The target is a DUF4926 domain-containing protein from Verrucomicrobiota.

Target sequence: MIEDLACVRLKRSIAPYPIPVGTTGAVVMVYDADPPGYEVEFFDNEGQTIQDPQTRQFTFTLMEEDLEVIP

Starting nanobody, numbered sequentially along the chain: QVQLQESGGGLVQAGGSLRLSCTASGRTSSILIMGWFRQAPGKDREFVAAILLRSGATDNAGSVKGRFTISRDNAKNTVYLQMNSLKPEDTAVYYCAAFKGPNYDTVEDADYWGQGTQVTVSS

In silico complex, binder last:
């Protein structure tokens, strides 16, 4: 289980969302589900929040297996 | 249970400015995004602006981009809409909305609504 505010890296593609594998981000909410869901904000190389141009989303709902925790 | 309370509406001449506030109370820890919608007479309620509370990232509808700025004060559980260069077509009831999930640009996305505050822009 990943903690709220954890730093993470994307481990697998989440197409069609424009977030490359390896992109770093932060967990901004942990959903109370079994298994838990995670809301994640990703950052580009300039530190700016990556927004999906199609859905306008700032955050993406992901599972633990999609994410690598960064110490 | 989340309650949203708007304030700051009123009458202003075209070209003027207003600042709206919305304070959230209750079980606010589940709120991911807060935003503003507006409803002009005889029209559907439409998206105006949203802010991701944790990081401060924002989005604005094209019609208000460059004129309206959404901001937050998390210590007060409050978001603000600074409205500059107001036009008569901005006349509407402005509603605060709160979102538990990542989608925020339609009425159906909102989990909580405020009561609305009237903004009237005279020519």
């Amino acid at each position: 289980m990943i903690e709220d505010l954890a730093c993470v890296r994307l481990k697998r593609s989440i197409a069609p969302y424009p977030i490359p594998v390896g992109t770093t981000g932060a967990v901004v909410m942990v959903y109370d589900a079994d298994p838990p869901g995670y809301e994640v904000e990703f950052f580009d190389n300039e530190g700016q929040t990556i927004q999906d141009p199609q859905t306008r989303q700032f955050t993406f709902t992901l599972m633990e297996e999609d994410l690598e925790v960064i110490p | 249970q989340v309650q949203l309370q708007e304030s700051g509406g009123g009458l202003v001449q075209a070209g003027g400015s207003l600042r709206l506030s919305c304070t959230a109370s209750g079980r606010t820890s589940s709120i991911l995004i807060m935003g503003w919608f507006r409803q002009a007479p005889g029209k559907d309620r439409e998206f105006v602006a949203a802010i991701l509370l944790r990081s401060g990232a924002t989005d604005n509808a094209g019609s208000v981009k460059g004129r309206f700025t959404i901001s937050r004060d998390n210590a007060k559980n409050t978001v603000y809409l600074q409205m500059n260069s107001l036009k008569p077509e901005d006349t509407a009831v402005y509603y605060c909305a709160a979102f538990k999930g990542p989608n925020y640009d339609t009425v159906e996305d909102a989990d909580y609504w405020g009561q609305g505050t009237q903004v009237t822009v005279s020519s």

All structures and binding outcomes here are computed predictions, not measurements.

## Trial 1: Ile33Gln, Asn103Arg

The binder's Ile33 in CDR1 has no stable contact, while Asn103 in CDR3 hydrogen-bonds to target Gln57. The variant is predicted to bind more strongly, and becomes the working design. Arg103 keeps the hydrogen bond and reaches target Thr55, while Gln33 grazes target Phe58. Either change could supply the gain.

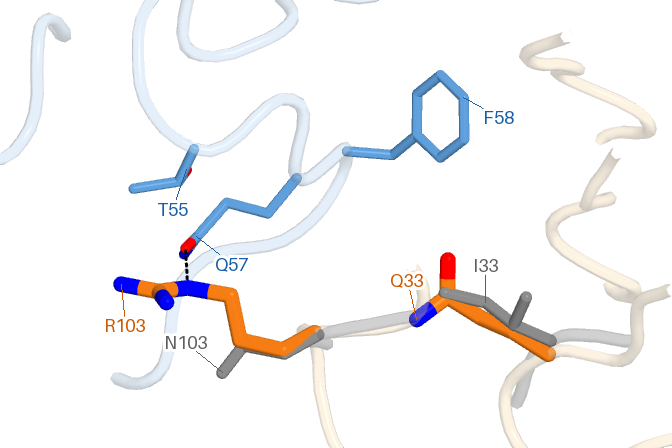
Asn103Arg and Ile33Gln near Thr55, Gln57 and Phe58, with old side chains gray, new ones orange and target residues blue. In every panel, a dashed line is a polar contact in that particular model; the discussion ignores those that don't recur across predictions.

## Trial 2: Asp59Ile, Arg103Gln

Asp59 in CDR2 forms a salt bridge with target Arg56, hydrogen-bonds to Gln51 and rests against Phe58. The binder's Arg103 meets target Thr55 and Gln57. Modelled binding is far worse, and no reliable pose emerges. Isoleucine cannot make either of aspartate's polar interactions, a likely cause.

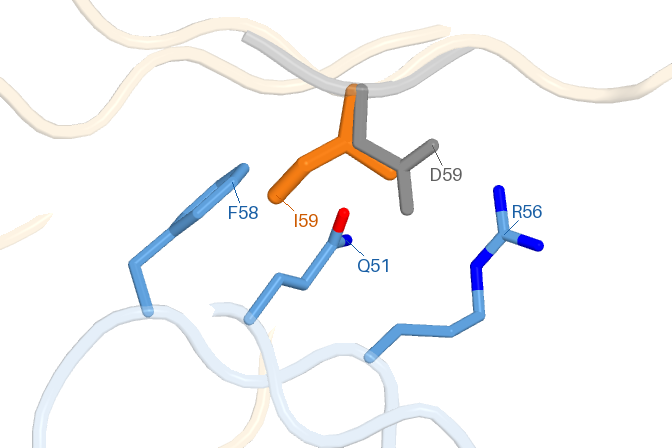
Asp59Ile laid onto the earlier pose, beside target Gln51, Arg56 and Phe58.

## Trial 3: Ala50Val, Gly101Asn

Ala50 in CDR2 has no lasting contact, and Gly101 in CDR3 brushes target Tyr31. The changes are predicted to strongly disfavor complex formation. Asn101 gains contacts with target Met29 and Tyr31, but the binder's Leu32 and Leu52 both lose packing. Added bulk may shift these leucines out of place.

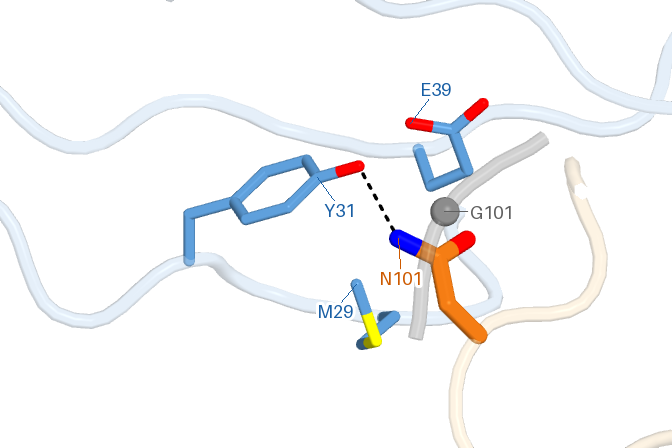
Gly101Asn near target Met29, Tyr31 and Glu39.

## Trial 4: Asp59Glu, Tyr104Asp

Asp59 and CDR3's Tyr104 both engage target loop residues Gln51, Arg56 and Phe58. The changes make predicted binding much weaker, leaving no dependable pose. Losing the aromatic ring probably removes packing, and the longer glutamate may misplace the charge.

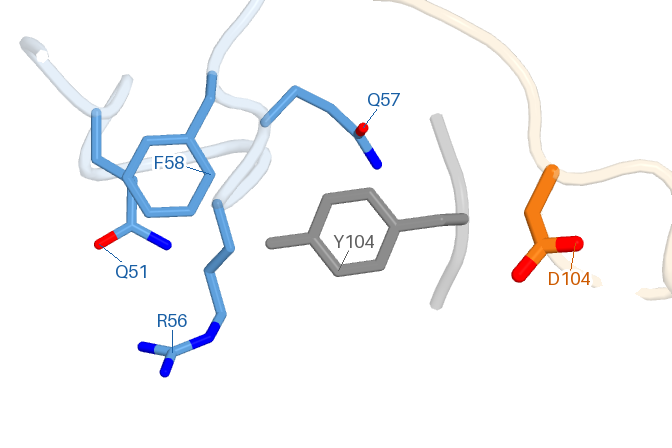
Tyr104Asp near target Gln51, Arg56, Gln57 and Phe58.

## Trial 5: Thr58Ser, Pro102Arg

Thr58 in CDR2 grazes target Phe58, and Pro102 in CDR3 lies against target Glu39 and Gln57. The working design has the predicted advantage. Arg102 adds hydrogen bonds to target Tyr17 and Gln57, but those from the binder's Asp59 to target Gln51 and from its Lys100 backbone to target Tyr31 disappear. Accommodating arginine may cost more than it returns.

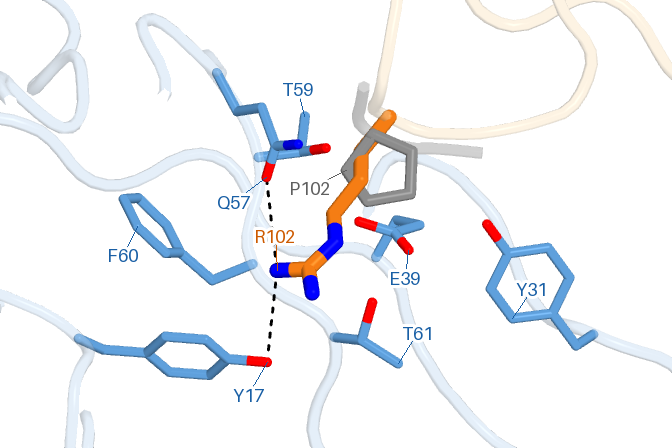
Pro102Arg near target Tyr17, Tyr31, Glu39 and Gln57.

## Trial 6: Ala57Pro, Thr106Gly

Ala57 in CDR2 touches target Phe58, while Thr106 in CDR3 has no consistent contact. Predicted affinity rises sharply, and both changes enter the working design. Pro57 meets target Thr49 as well as Phe58, although the binder's Asp59 and Asn60 each lose a hydrogen bond. Proline may fill space and stiffen the loop. Gly106 makes no stable contact but could help indirectly.

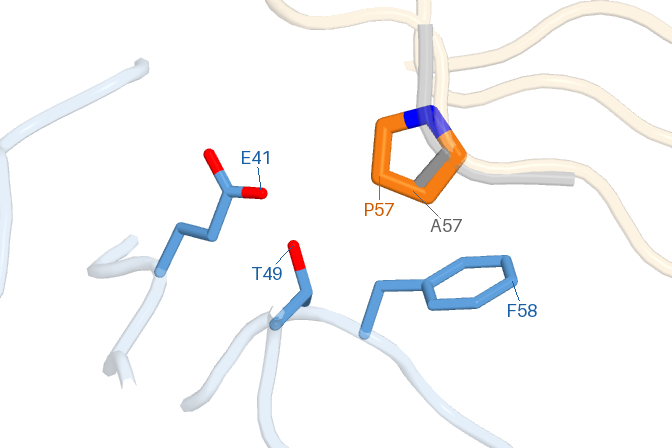
Ala57Pro near target Glu41, Thr49 and Phe58.

## Trial 7: Ser30Tyr, Arg54Trp

Ser30 in CDR1 skims target Met29. Arg54 in CDR2 forms a salt bridge with target Asp4 and lies against Leu5 and Val28. The variant is expected to bind less strongly. Trp54 keeps the packing but loses the charge pair, a plausible cause, while Tyr30 remains peripheral.

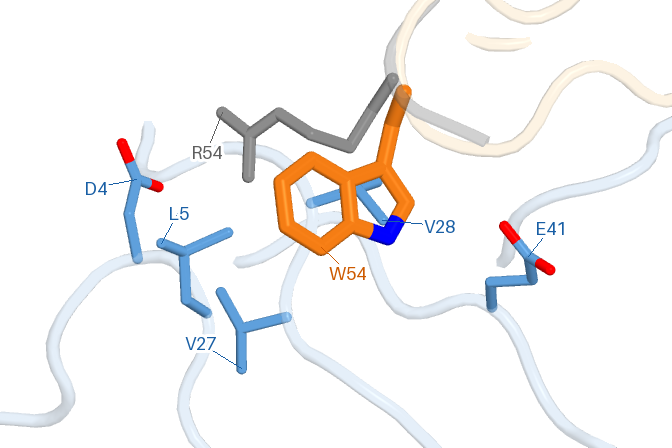
Arg54Trp near target Asp4, Leu5 and Val28.

## Trial 8: Leu32Ala, Leu52Phe

Leu32 in CDR1 covers target strand residues Met29 and Glu39, and Leu52 in CDR2 sits against target Glu41, Phe58 and Thr59. The variant binds far worse in the prediction, without a trustworthy pose. Alanine may leave a gap, and phenylalanine may crowd its site.

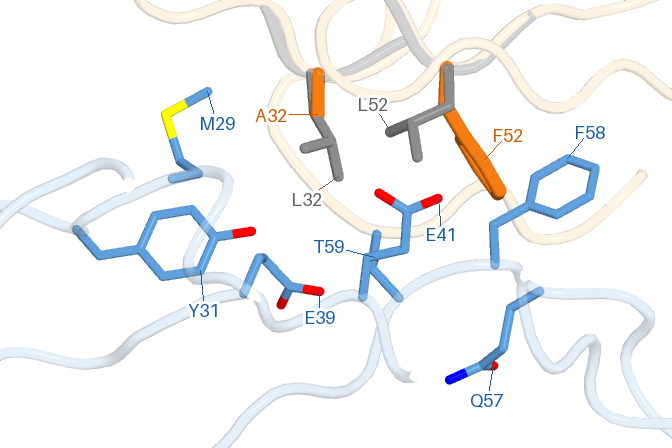
Leu32Ala and Leu52Phe laid onto the earlier pose, beside target Met29, Glu39, Glu41 and Phe58.

## Trial 9: Leu52Tyr, Ser55Asn

Both CDR2 residues meet target Glu41, Leu52 through packing and Ser55 through a hydrogen bond. The changes strongly disfavor the modelled complex, and the pose is uncertain. Both replacements are larger, so crowding around the glutamate is plausible.

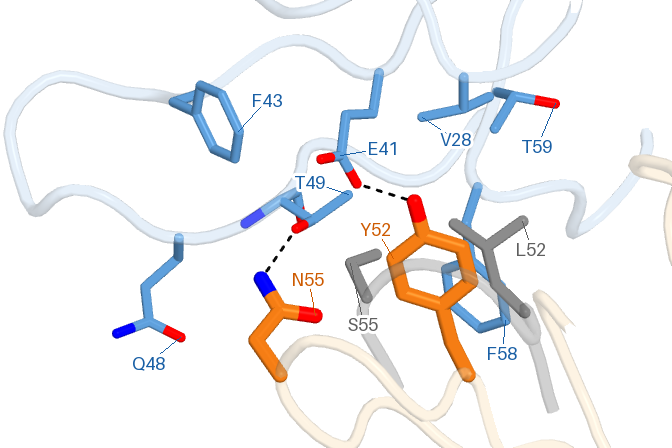
Leu52Tyr and Ser55Asn near target Glu41, Phe58 and Thr59.

## Trial 10: Gln33Glu, Pro102Glu

The binder's Gln33 lightly contacts target Phe58, and Pro102 rests on target Glu39 and Gln57. The changes make computed binding far worse, with no convincing pose. Negative charge near target Glu39 is probably repelled, and the loop also loses proline's rigidity.

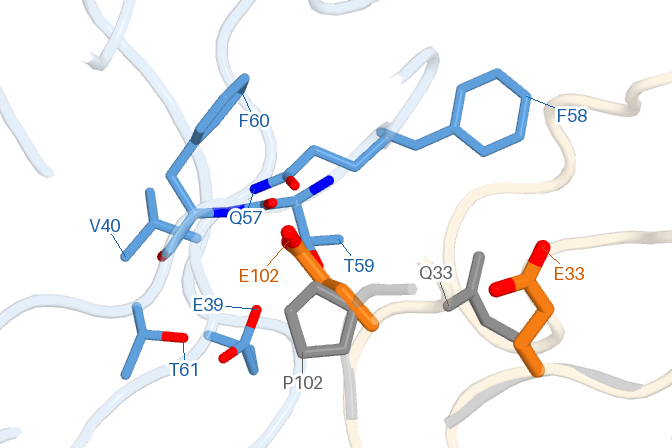
Gln33Glu and Pro102Glu laid onto the earlier pose, beside target Glu39, Gln57 and Phe58.

## Trial 11: Thr58Ile, Pro102Trp

The binder's Thr58 only brushes target Phe58, whereas Pro102 fits against target Glu39 and Gln57. The prediction favors the working design by a wide margin. The variant cannot be placed reliably, perhaps because tryptophan is too large for proline's space.

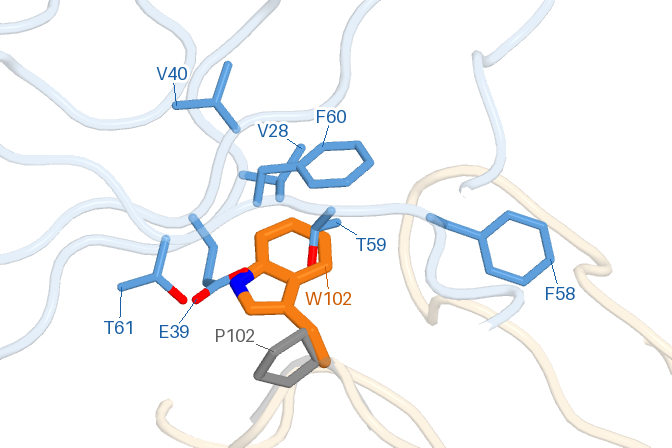
Pro102Trp laid onto the earlier pose, beside target Glu39, Thr59 and Thr61.

## Trial 12: Ser30Tyr, Arg103Lys

The binder's Ser30 grazes target Met29, while Arg103 touches target Thr55 and hydrogen-bonds to Gln57. Predicted affinity falls. Lys103 retains only a faint contact with target Gln57, and Tyr30 gains nothing. The lost contacts may matter, but Ser30Tyr also appears in trial 7 and could contribute to both declines.

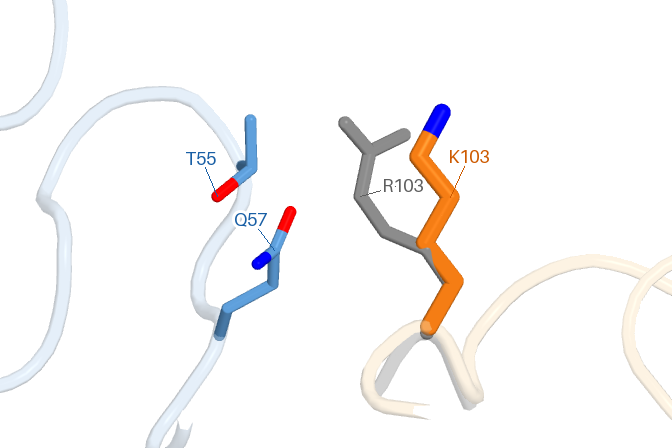
Arg103Lys near target Thr55 and Gln57.

## Trial 13: Leu52Trp, Arg103Ile

The binder's Leu52 nestles among target Glu41, Phe58 and Thr59, and Arg103 reaches target Thr55 and Gln57. The variant is predicted to bind much less strongly, with no reliable pose. All three aromatic replacements at position 52 fare badly, suggesting limited room, though each comes with a second change.

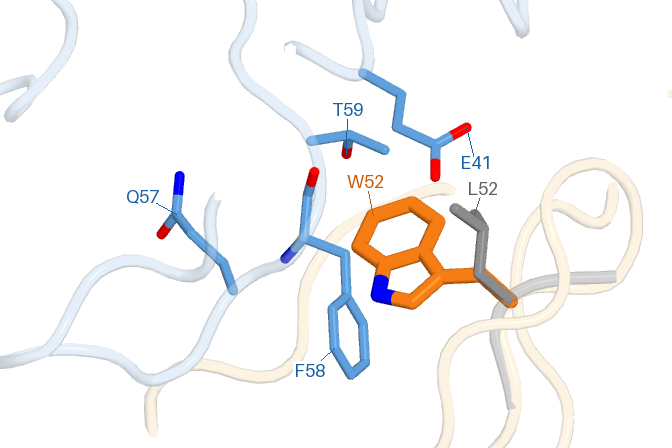
Leu52Trp laid onto the earlier pose, beside target Glu41, Phe58 and Thr59.

## Trial 14: Ser29Thr, Pro57Ile

Ser29 in CDR1 skims target Met29, and Pro57 lies against target Thr49 and Phe58. Modelled binding is far worse. Thr29 stays marginal, Ile57 loses target Thr49, and the binder's Leu52 loses its packing against target Glu41 and Phe58. This suggests that proline helps hold CDR2 in shape.

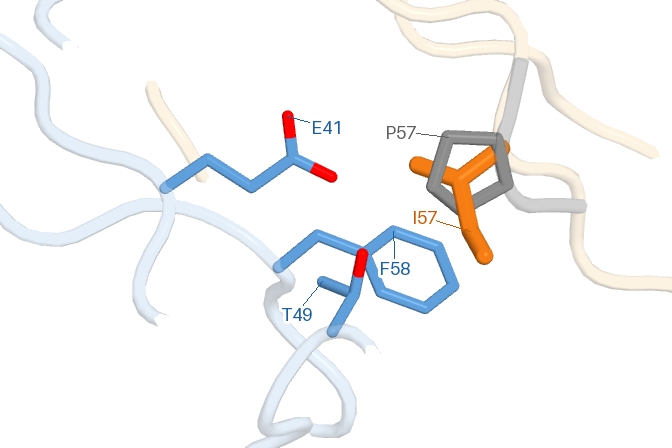
Pro57Ile near target Glu41, Thr49 and Phe58.

## Trial 15: Leu32Met, Arg54Lys

The binder's Leu32 contacts target Met29 and Glu39, and Arg54 engages target Asp4, Leu5 and Val28. The pair is predicted to strongly disfavor the complex. The binder adopts a different pose, with Met32 against target Tyr31, Gly37, Thr61 and Met63, and Lys54 against target Met29 and Glu39. Even conservative changes can apparently, in combination, unseat the interface.

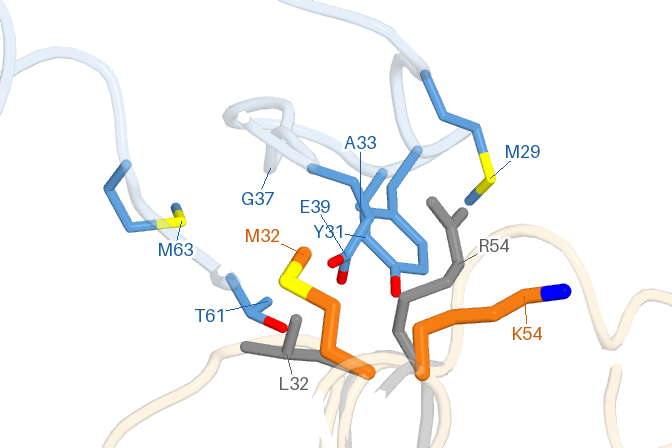
Leu32Met and Arg54Lys near target Met29, Tyr31, Glu39 and Met63, with the old binder laid onto the new pose.

## Trial 16: Arg54Lys, Arg103His

The binder's Arg54 pairs with target Asp4, and Arg103 contacts target Thr55 and Gln57. The changes improve predicted binding and join the working design. Lys54 keeps the salt bridge and packing and adds a hydrogen bond to the backbone of target Val28, which may explain the gain. His103 only grazes arginine's former partners, so those contacts seem dispensable. Lysine's fit here points to Leu32Met, or the combination, as the problem in trial 15.

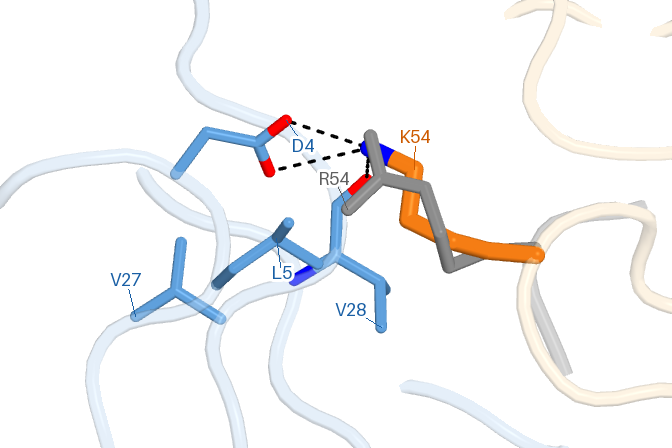
Arg54Lys near target Asp4, Leu5 and Val28.

## Trial 17: Ser55His, Pro102Ala

The binder's Ser55 hydrogen-bonds to target Glu41, and Pro102 touches target Glu39 and Gln57. The working design holds a large predicted advantage. His55 preserves the hydrogen bond, while Ala102 loses target Glu39. Losing proline's packing and rigidity is a likely cost, though histidine's bulk may contribute.

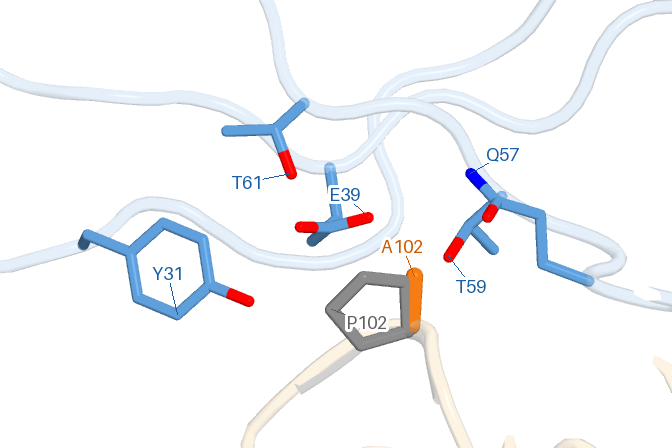
Pro102Ala near target Glu39 and Gln57.

## Trial 18: Ile31Trp, Leu32Thr

In CDR1, Ile31 brushes target Met29, and Leu32 now covers target Val28, Met29 and Glu39. Computed affinity falls steeply. Trp31 finds no stable contact, Thr32 loses target Val28, and the binder's Lys100 loses its backbone hydrogen bond to target Tyr31. Threonine is probably too small and polar for this patch.

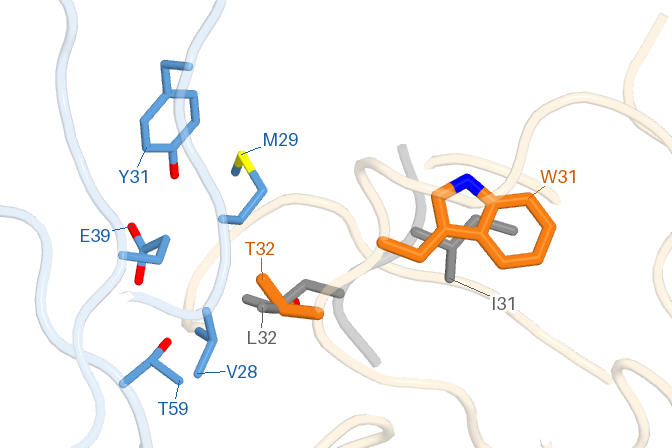
Ile31Trp and Leu32Thr near target Val28, Met29, Tyr31 and Glu39.

## What the predictions favor

The best design comes from trial 16 and is predicted to bind far better than the start, with a confidently modelled interface. It carries Ile33Gln, Arg54Lys, Ala57Pro, Asn103His and Thr106Gly.

Final sequence: QVQLQESGGGLVQAGGSLRLSCTASGRTSSILQMGWFRQAPGKDREFVAAILLKSGPTDNAGSVKGRFTISRDNAKNTVYLQMNSLKPEDTAVYYCAAFKGPHYDGVEDADYWGQGTQVTVSS

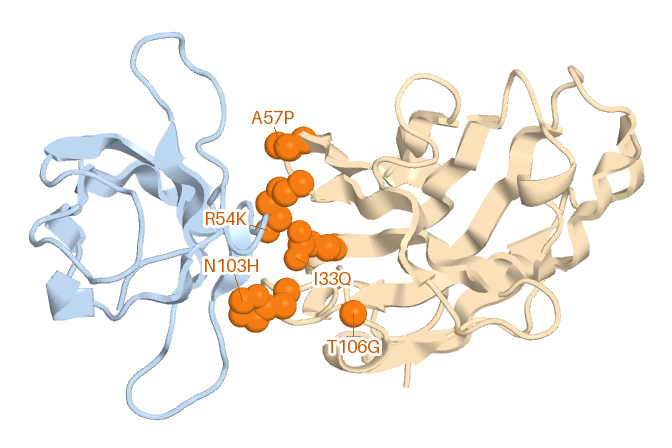
The final complex, with the target pale blue, the binder pale orange and side chains that differ from the start as orange spheres.

Because the changes come in pairs, individual preferences are inferences. The predictions favor leucine at binder position 32, over target Val28, Met29 and Glu39, and at 52, against target Glu41, Phe58 and Thr59. Position 54 suits a long, positive side chain reaching target Asp4, and 55 a small hydrogen-bond donor for target Glu41. Prolines at 57 and 102 offer compact packing and probably brace the loops.

The binder's Asp59 and Tyr104 supply a negative charge, hydrogen bonds and an aromatic ring to target Gln51, Arg56 and Phe58. The backbones of its Asn60 and Lys100 add hydrogen bonds to target Arg56 and Tyr31, respectively.

The predictions argue against aromatics at 52, smaller residues at 32, removing the charge at 54 or 59, and replacing either proline. New contacts also seem a poor trade when they loosen the packing of the two leucines.